# A minibinder on the helical face of a DUF2513 protein

The binder covers a largely helical surface of its target, a bacterial DUF2513 domain-containing protein. Hydrophobic side chains lie among acidic, basic and polar ones, and the site extends to the target's N-terminus.

Target sequence: MEKISIQQLMKLYLDTMDKCGVYLLNESDQVIAHHIFEEFDTGVISFLHINSLQALYDAGWITNEVVCKSSALRTLVMELQQGKEWNIYAVRHSPSWRKVLELADEIKKDNTWDTFI

Starting design, a 92-residue minibinder with four helices: PSKLEEVKEELEKVAQKALEDKSSDEINDLFVDFLEKAAEKLGIDPKSPELEKLIDVLQDVIDEIAKDDPGYVADFLKRKIKNAGKRLRRMN

Predicted structure:
């Protein structure tokens, strides 16, 4: 199998980031379940993995700051996966989830500025 | 080649296709279509335990075909096919 192109890696990274954010607090349970527990969960493991982030950084697509924040986000999410807060109620009400949603928004803001260069 | 080997060969093509200019939603649809056709070819009822056994076999194939990709794409593809199995089961 040929390696994923850097363009496709970036596309899937951005798709992953689009599935997490404070906007979810205004969405239905069905949207939260699909975006977080199917799409974001699936993408975060791979496309926020340090190997993926390093490849995007080496290609000049993201900054070191975005690498650091994205790696931290992955760690937070993986901790939530292992605990009692892997459910829709926690996404809406948990301080740990609020950190996740806000960090995702912060990263997406940084990425938008980076892609305008 | 056996029907199972044909399914495994098709999975390699689908996995490559999934990584070529596709959104996550398009990849979801690609894997659901693939798994539906694979189950039909193998005579597997999507609601039966045999579907989960097929998915386990396909996840091993993904690990083999993505062995030079240090695990981050393989994990994504394995999760996509597992989720496709859940969706296919709901559809039936």
């Amino acid at each position: 199998m040929e390696k994923i192109s850097i363009q496709q890696l970036m596309k899937l990274y951005l798709d992953t980031m689009d599935k997490c954010g404070v906007y979810l607090l205004n969405e239905s349970d069905q949207v939260i379940a699909h975006h977080i527990f199917e799409e974001f969960d699936t993408g975060v493991i791979s496309f926020l993995h340090i190997n993926s982030l390093q490849a995007l950084y080496d290609a000049g697509w993201i900054t070191n700051e975005v690498v650091c924040k994205s790696s931290a986000l992955r760690t937070l999410v993986m901790e939530l996966q292992q605990g009692k807060e892997w459910n829709i109620y926690a996404v809406r009400h948990s301080p740990s989830w609020r950190k996740v949603l806000e960090l995702a928004d912060e990263i997406k803001k940084d990425n938008t500025w980076d892609t305008f260069i | 080649p056996s029907k199972l080997e044909e399914v495994k060969e098709e999975l390699e093509k689908v996995a490559q296709k999934a990584l070529e200019d596709k959104s996550s939603d398009e990849i979801n649809d690609l894997f659901v279509d693939f798994l539906e056709k694979a189950a039909e070819k193998l005579g597997i009822d999507p609601k039966s335990p045999e579907l989960e056994k097929l998915i386990d076999v396909l996840q091993d194939v993904i690990d083999e075909i993505a062995k030079d990709d240090p695990g981050y794409v393989a994990d994504f593809l394995k999760r996509k096919i597992k989720n496709a199995g859940k969706r296919l089961r709901r559809m039936n």

At the outset, binder helix 1 and the loop after it meet the target's N-terminal region, helix 2 reaches target D15 and E39, and helix 4 lies across target T42 and F47. All structures and outcomes here are computed, and none comes from an experiment. Each trial mutates the working design, meaning the best design so far.

## Helix 2 and its surroundings

Trial 1 evaluates E20K with D25E, which together help predicted binding. E20 sits close to the like charge of target E2, whereas K20 forms a salt bridge with it. Position 25 remains near target E39, but the longer glutamate gains a salt bridge to target K19 and a hydrogen bond to target H34. Binder Q16 loses its contacts with target E2. Either mutation could account for the gain, and both are carried forward.

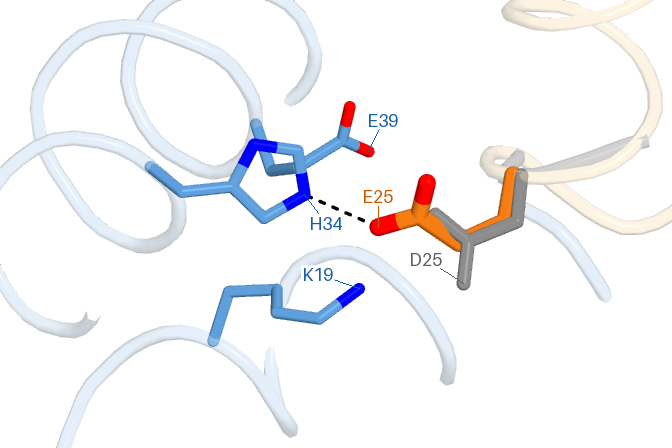
D25E is shown with the old side chain in gray, the new one in orange, and target K19, H34 and E39 in blue. Only one of the repeated predictions is pictured each time, with dashes for its possible hydrogen bonds; the text counts only contacts that most of the models share.

Owing to A18Q and E25I in trial 2, the modelled complex weakens greatly. A18, in helix 1, offers its backbone to target Q8, and isoleucine cannot reproduce the polar bonds of E25. The variant cannot be placed reliably on the target, so its contacts offer no explanation. Neither mutation is kept.

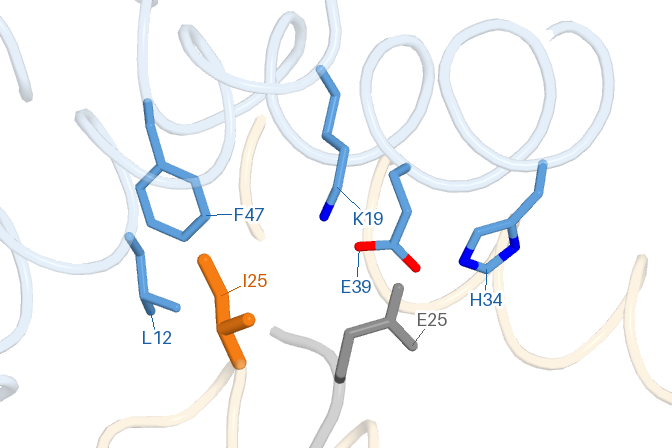
E25I is laid onto the earlier design's pose beside target L12, K19, H34, E39 and F47.

Scoring E25R in trial 3 suggests poorer predicted binding. Arginine gives up the bonds to target K19 and H34 and finds no lasting partner, even with target E39 nearby. An acid appears to suit this position better, and E25 stays.

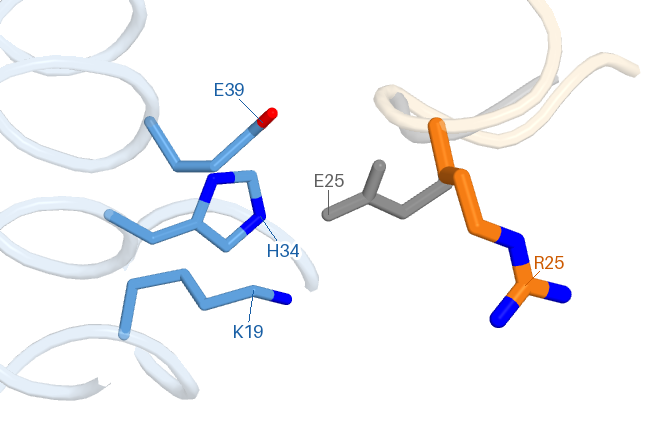
E25R is shown with target K19, H34 and E39.

When S24Y and F76V are introduced in trial 4, predicted binding is greatly weakened. S24 hydrogen-bonds to target D15 and E39, while F76 in helix 4 rests against target L12, T42 and F47. Tyrosine may crowd the first site and valine may underfill the second, but the variant has no dependable bound arrangement in which to check this. The pair is dropped.

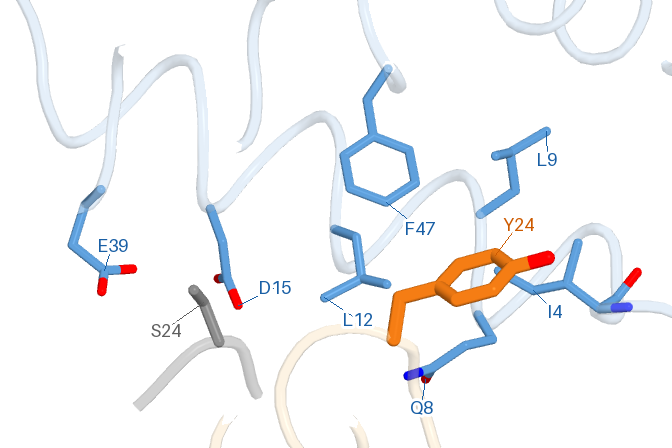
S24Y is overlaid on the earlier design's pose, with target residues including L12, D15 and E39.

## Around the target's N-terminal segment

In trial 5, P70Y leaves the design a stronger predicted binder. Proline, in the loop before helix 4, makes no persistent contact, whereas tyrosine settles against target I4, L9 and A55. Covering this hydrophobic patch probably supplies the gain, which comes despite the loss of the salt bridges from K20 to target E2 and from D21 to target K11. The D21 backbone also switches its hydrogen bond from target Q8 to target K11. Y70 joins the working design.

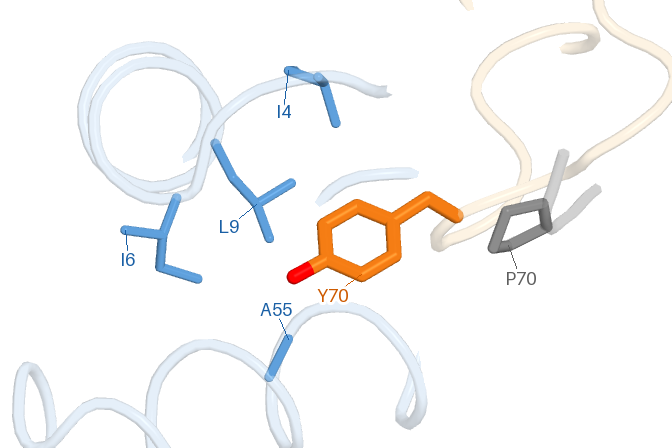
P70Y is shown with target I4, I6, L9 and A55.

Trial 6 evaluates A18L with I65F, a combination that hurts predicted binding. Leucine only grazes target Q8, and the backbone hydrogen bond made by A18 disappears. In helix 3, phenylalanine lies against target M1 just as isoleucine does. The contacts point toward position 18 without isolating it, and both mutations are discarded.

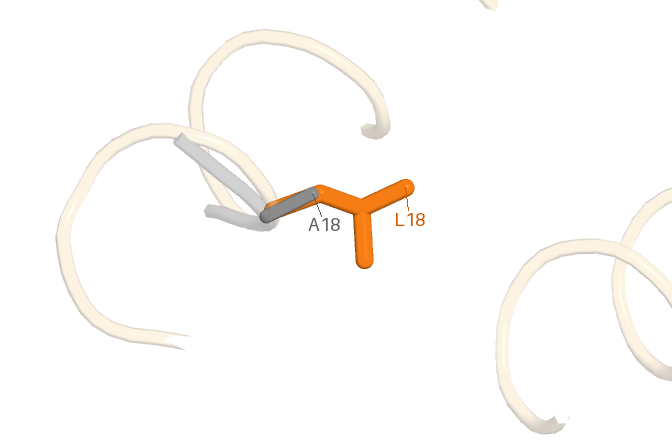
A18L is shown with no target residue close enough to be drawn.

## The loop leading into helix 2, and the face of helix 4

Owing to S24W and R90V in trial 7, the computed complex weakens sharply. Tryptophan spreads over target D15, T16, E39 and G43 and still hydrogen-bonds to target E39, but the backbone bond to target D15 is lost, as is the bond from E25 to target H34. Valine removes the salt bridge between R90 in helix 4 and target E38. Broader contact evidently does not ensure a better fit, and the pair is set aside.

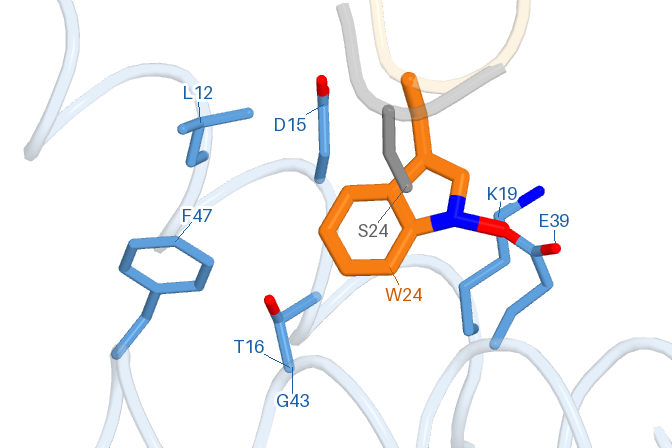
S24W is shown with target residues including D15, T16, E39 and G43.

Scoring K22D with S24H in trial 8 suggests much poorer predicted binding. D22 gains a salt bridge to target K11, and H24 hydrogen-bonds to target T16 in place of target E39. However, the backbone bonds from positions 18, 21 and 22 to target Q8 and K11 all vanish, along with the bridge from E25 to target K19. The new contacts may come at the price of a displaced loop. Neither mutation is retained.

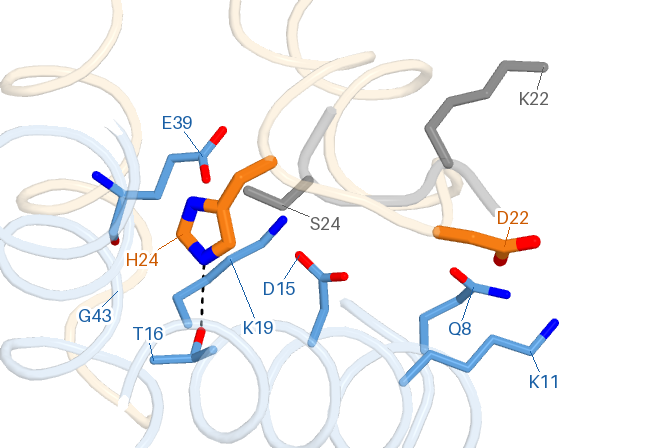
S24H and K22D are shown with target residues including Q8, K11, D15 and T16.

When D21S alone is introduced in trial 9, modelled binding is severely weakened. Serine merely brushes target Q8 and K11, and the backbone bond to the latter is gone. Binder A18 and K22 also release target Q8. Since all these bonds use the binder's backbone, the aspartate side chain may act by holding the loop in shape. D21 stays.

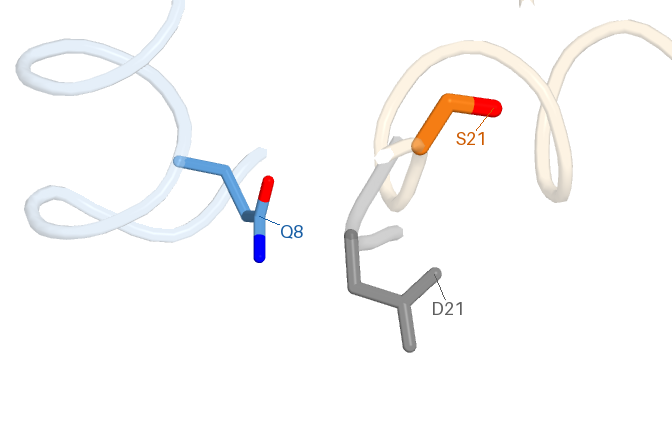
D21S is shown beside target Q8.

In trial 10, D21Y and F76Q leave the design a far weaker predicted binder. Tyrosine replaces the loop aspartate that bonds to target K11, and a polar amide replaces the ring lying on target L12, T42 and F47. Either could be costly, but the variant's placement is too uncertain to tell. Both are rejected.

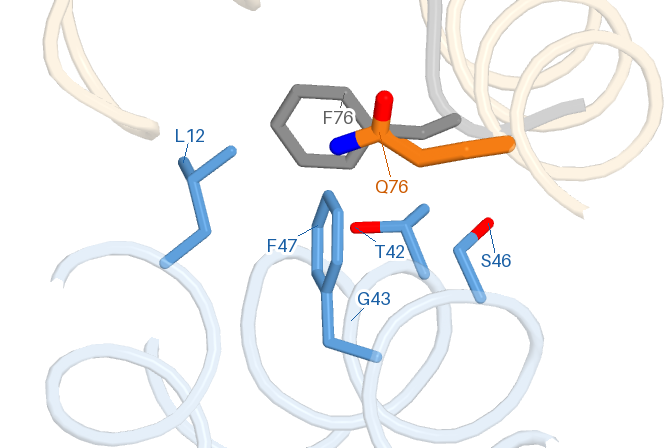
F76Q is shown with target L12, T42, G43, S46 and F47.

Trial 11 evaluates K22R with E25I, which hurts predicted binding badly. Arginine preserves the charge but only skims target K11, and the backbone bond to target Q8 is lost. Isoleucine holds neither target K19 nor H34. The backbone bonds from A18 to target Q8 and from S24 to target D15 also disappear, suggesting that the whole stretch loosens. The working design is unchanged.

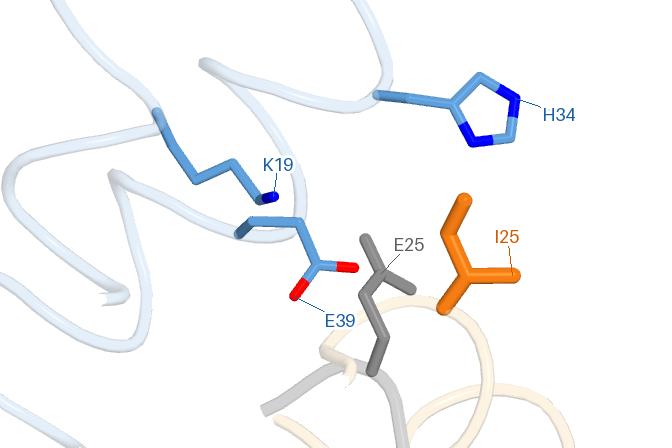
E25I is shown with target K19, H34 and E39.

With R90N in trial 12, the modelled complex stays about as stable as before. Asparagine gives up the salt bridge to target E38 and makes no regular contact of its own. That bridge therefore seems dispensable, which makes S24W the likelier cause of the loss in trial 7. R90N is not adopted.

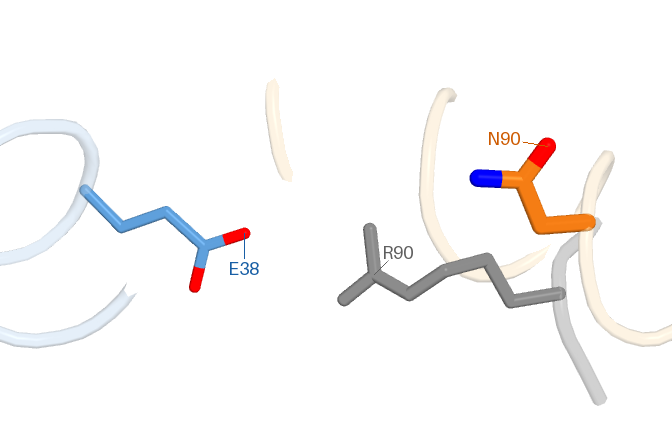
R90N is shown beside target E38.

Scoring Q16D with S23H in trial 13 points to much poorer predicted binding. D16 stays against target M1 and adds a hydrogen bond to the backbone of target E2. H23 presses on target K11, which serine only lightly touches. Yet A18, D21 and K22 again lose their backbone bonds to target Q8 and K11, perhaps because the larger side chain shifts the loop. Neither mutation is kept.

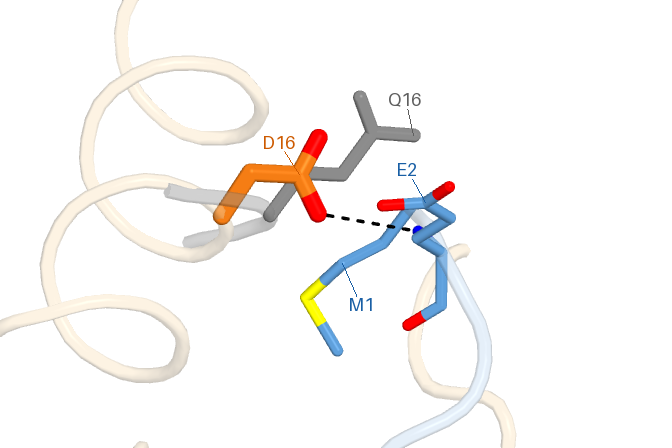
Q16D is shown with target M1 and E2.

When E25H is introduced in trial 14, predicted binding is weakened. Histidine, like arginine before it, fails to replace the bonds to target K19 and H34. This supports the inference that position 25 needs both the negative charge and the reach of glutamate, which is retained.

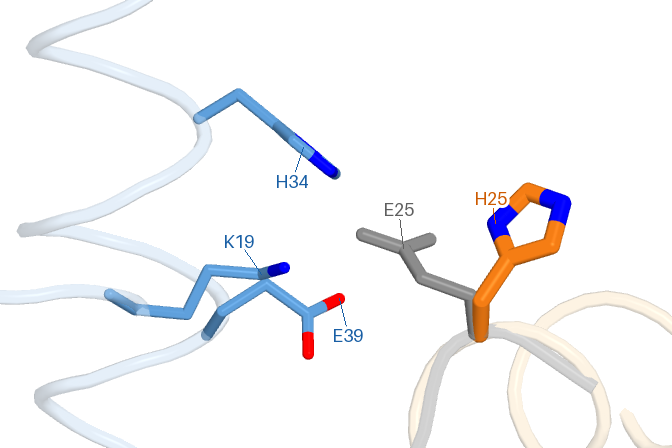
E25H is shown with target K19, H34 and E39.

In trial 15, D21N and F76V make for a much weaker predicted binder. The N21 backbone bonds to target Q8 instead of target K11. Valine still touches target T42 and F47 but loses target L12 and the backbone bond to target S46. Farther along helix 4, K80 and N83 lose contacts with target T42, and R90 releases target E38. A smaller side chain may seat this helix poorly, although the lost charge at position 21 could matter too. Both mutations are dropped.

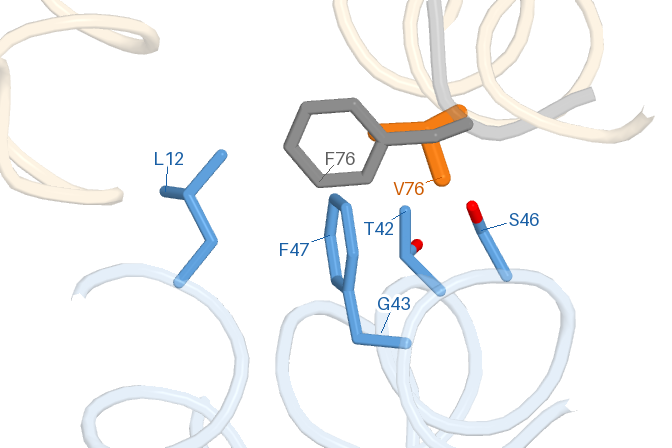
F76V is shown with target L12, T42, G43, S46 and F47.

## The target's first residues and its acidic helix

Trial 16 evaluates L19Y, which neither helps nor hurts predicted binding appreciably. Leucine in helix 1 touches target M1, and tyrosine extends that contact to target K3 and I4. The contacts do not explain why the extra packing brings no benefit. L19 remains.

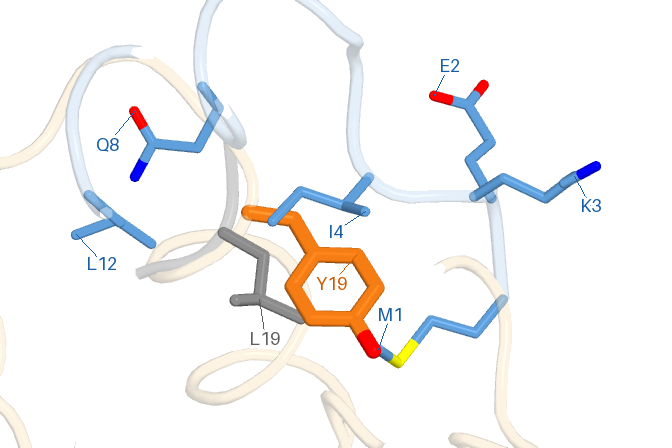
L19Y is shown with target residues including M1, K3 and I4.

Owing to D69Q and R79K in trial 17, the modelled complex strengthens. D69, in the loop beside Y70, has no stable partner, whereas glutamine lies against target M1 and K3 and hydrogen-bonds to the backbone of target E2 and I4. An amide can both donate and accept hydrogen bonds, which suits an exposed main chain. K79 keeps arginine's salt bridge to target D41 and its packing against target T42, and adds target I45. The two contributions cannot be separated, and both mutations are carried forward.

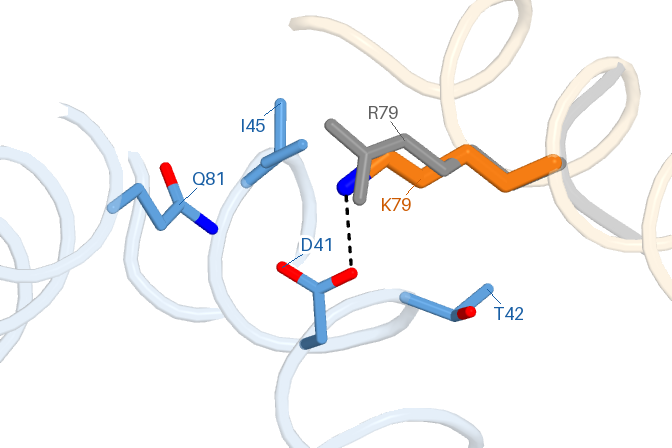
R79K is shown with target D41, T42, I45 and Q81.

Scoring K22Q with N28S in trial 18 suggests essentially unchanged predicted binding. Q22 preserves the backbone bond to target Q8, and S28 in helix 2 preserves the hydrogen bond to target E39. The new residues appear to do the same jobs as the old ones, and they are not adopted.

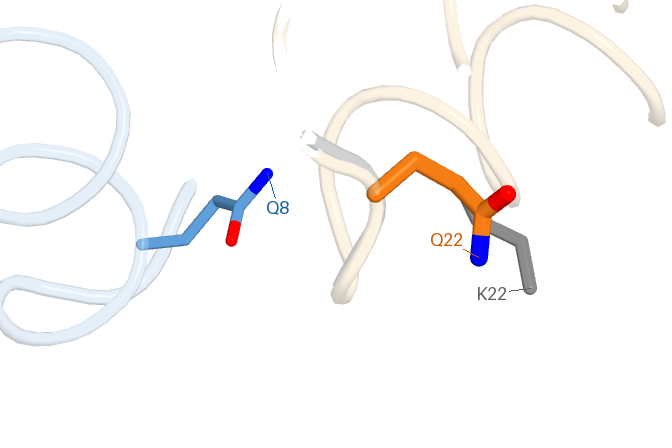
K22Q is shown beside target Q8.

## The whole interface

The best design is that of trial 17. It carries E20K, D25E, D69Q, P70Y and R79K, and is predicted to bind far better than the starting design, with a confidently modelled interface.

Final sequence: PSKLEEVKEELEKVAQKALKDKSSEEINDLFVDFLEKAAEKLGIDPKSPELEKLIDVLQDVIDEIAKDQYGYVADFLKKKIKNAGKRLRRMN

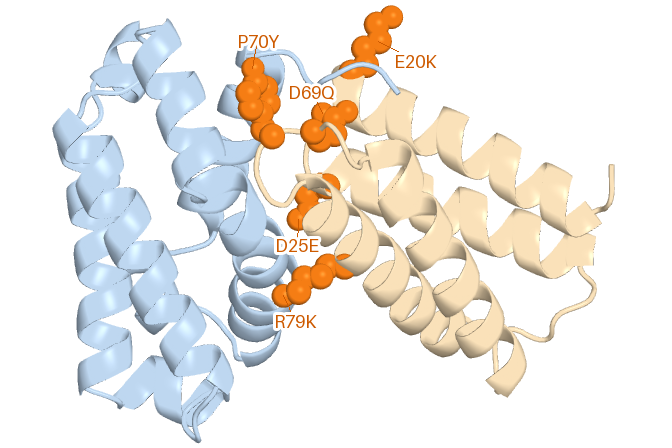
The final complex is shown with the target in pale blue, the binder in pale orange and the side chains that differ from the start as orange spheres.

The predictions favor an aromatic side chain at binder position 70, over target I4, L9 and A55, and glutamate at 25, reaching target K19 and H34. As a pair, they also favor glutamine at 69 along the target's N-terminal backbone and lysine at 79 beside target D41. Phenylalanine at 76, against target T42 and F47, and a small polar serine at 24, beside target D15 and E39, appear worth keeping, although their replacements are only tested alongside other mutations.

The models also favor a loop that presents the backbone of A18, D21 and K22 to target Q8 and K11, with aspartate at 21. Tyrosine at 19, asparagine at 90, and glutamine at 22 together with serine at 28 are tolerated without gain. The changes to avoid, on these predictions, are loss of the acid at 21 or 25 and, less certainly, added bulk at 18, 23 or 24 and a smaller or polar residue at 76. New side-chain contacts around the loop do not appear to repay the loss of its backbone hydrogen bonds.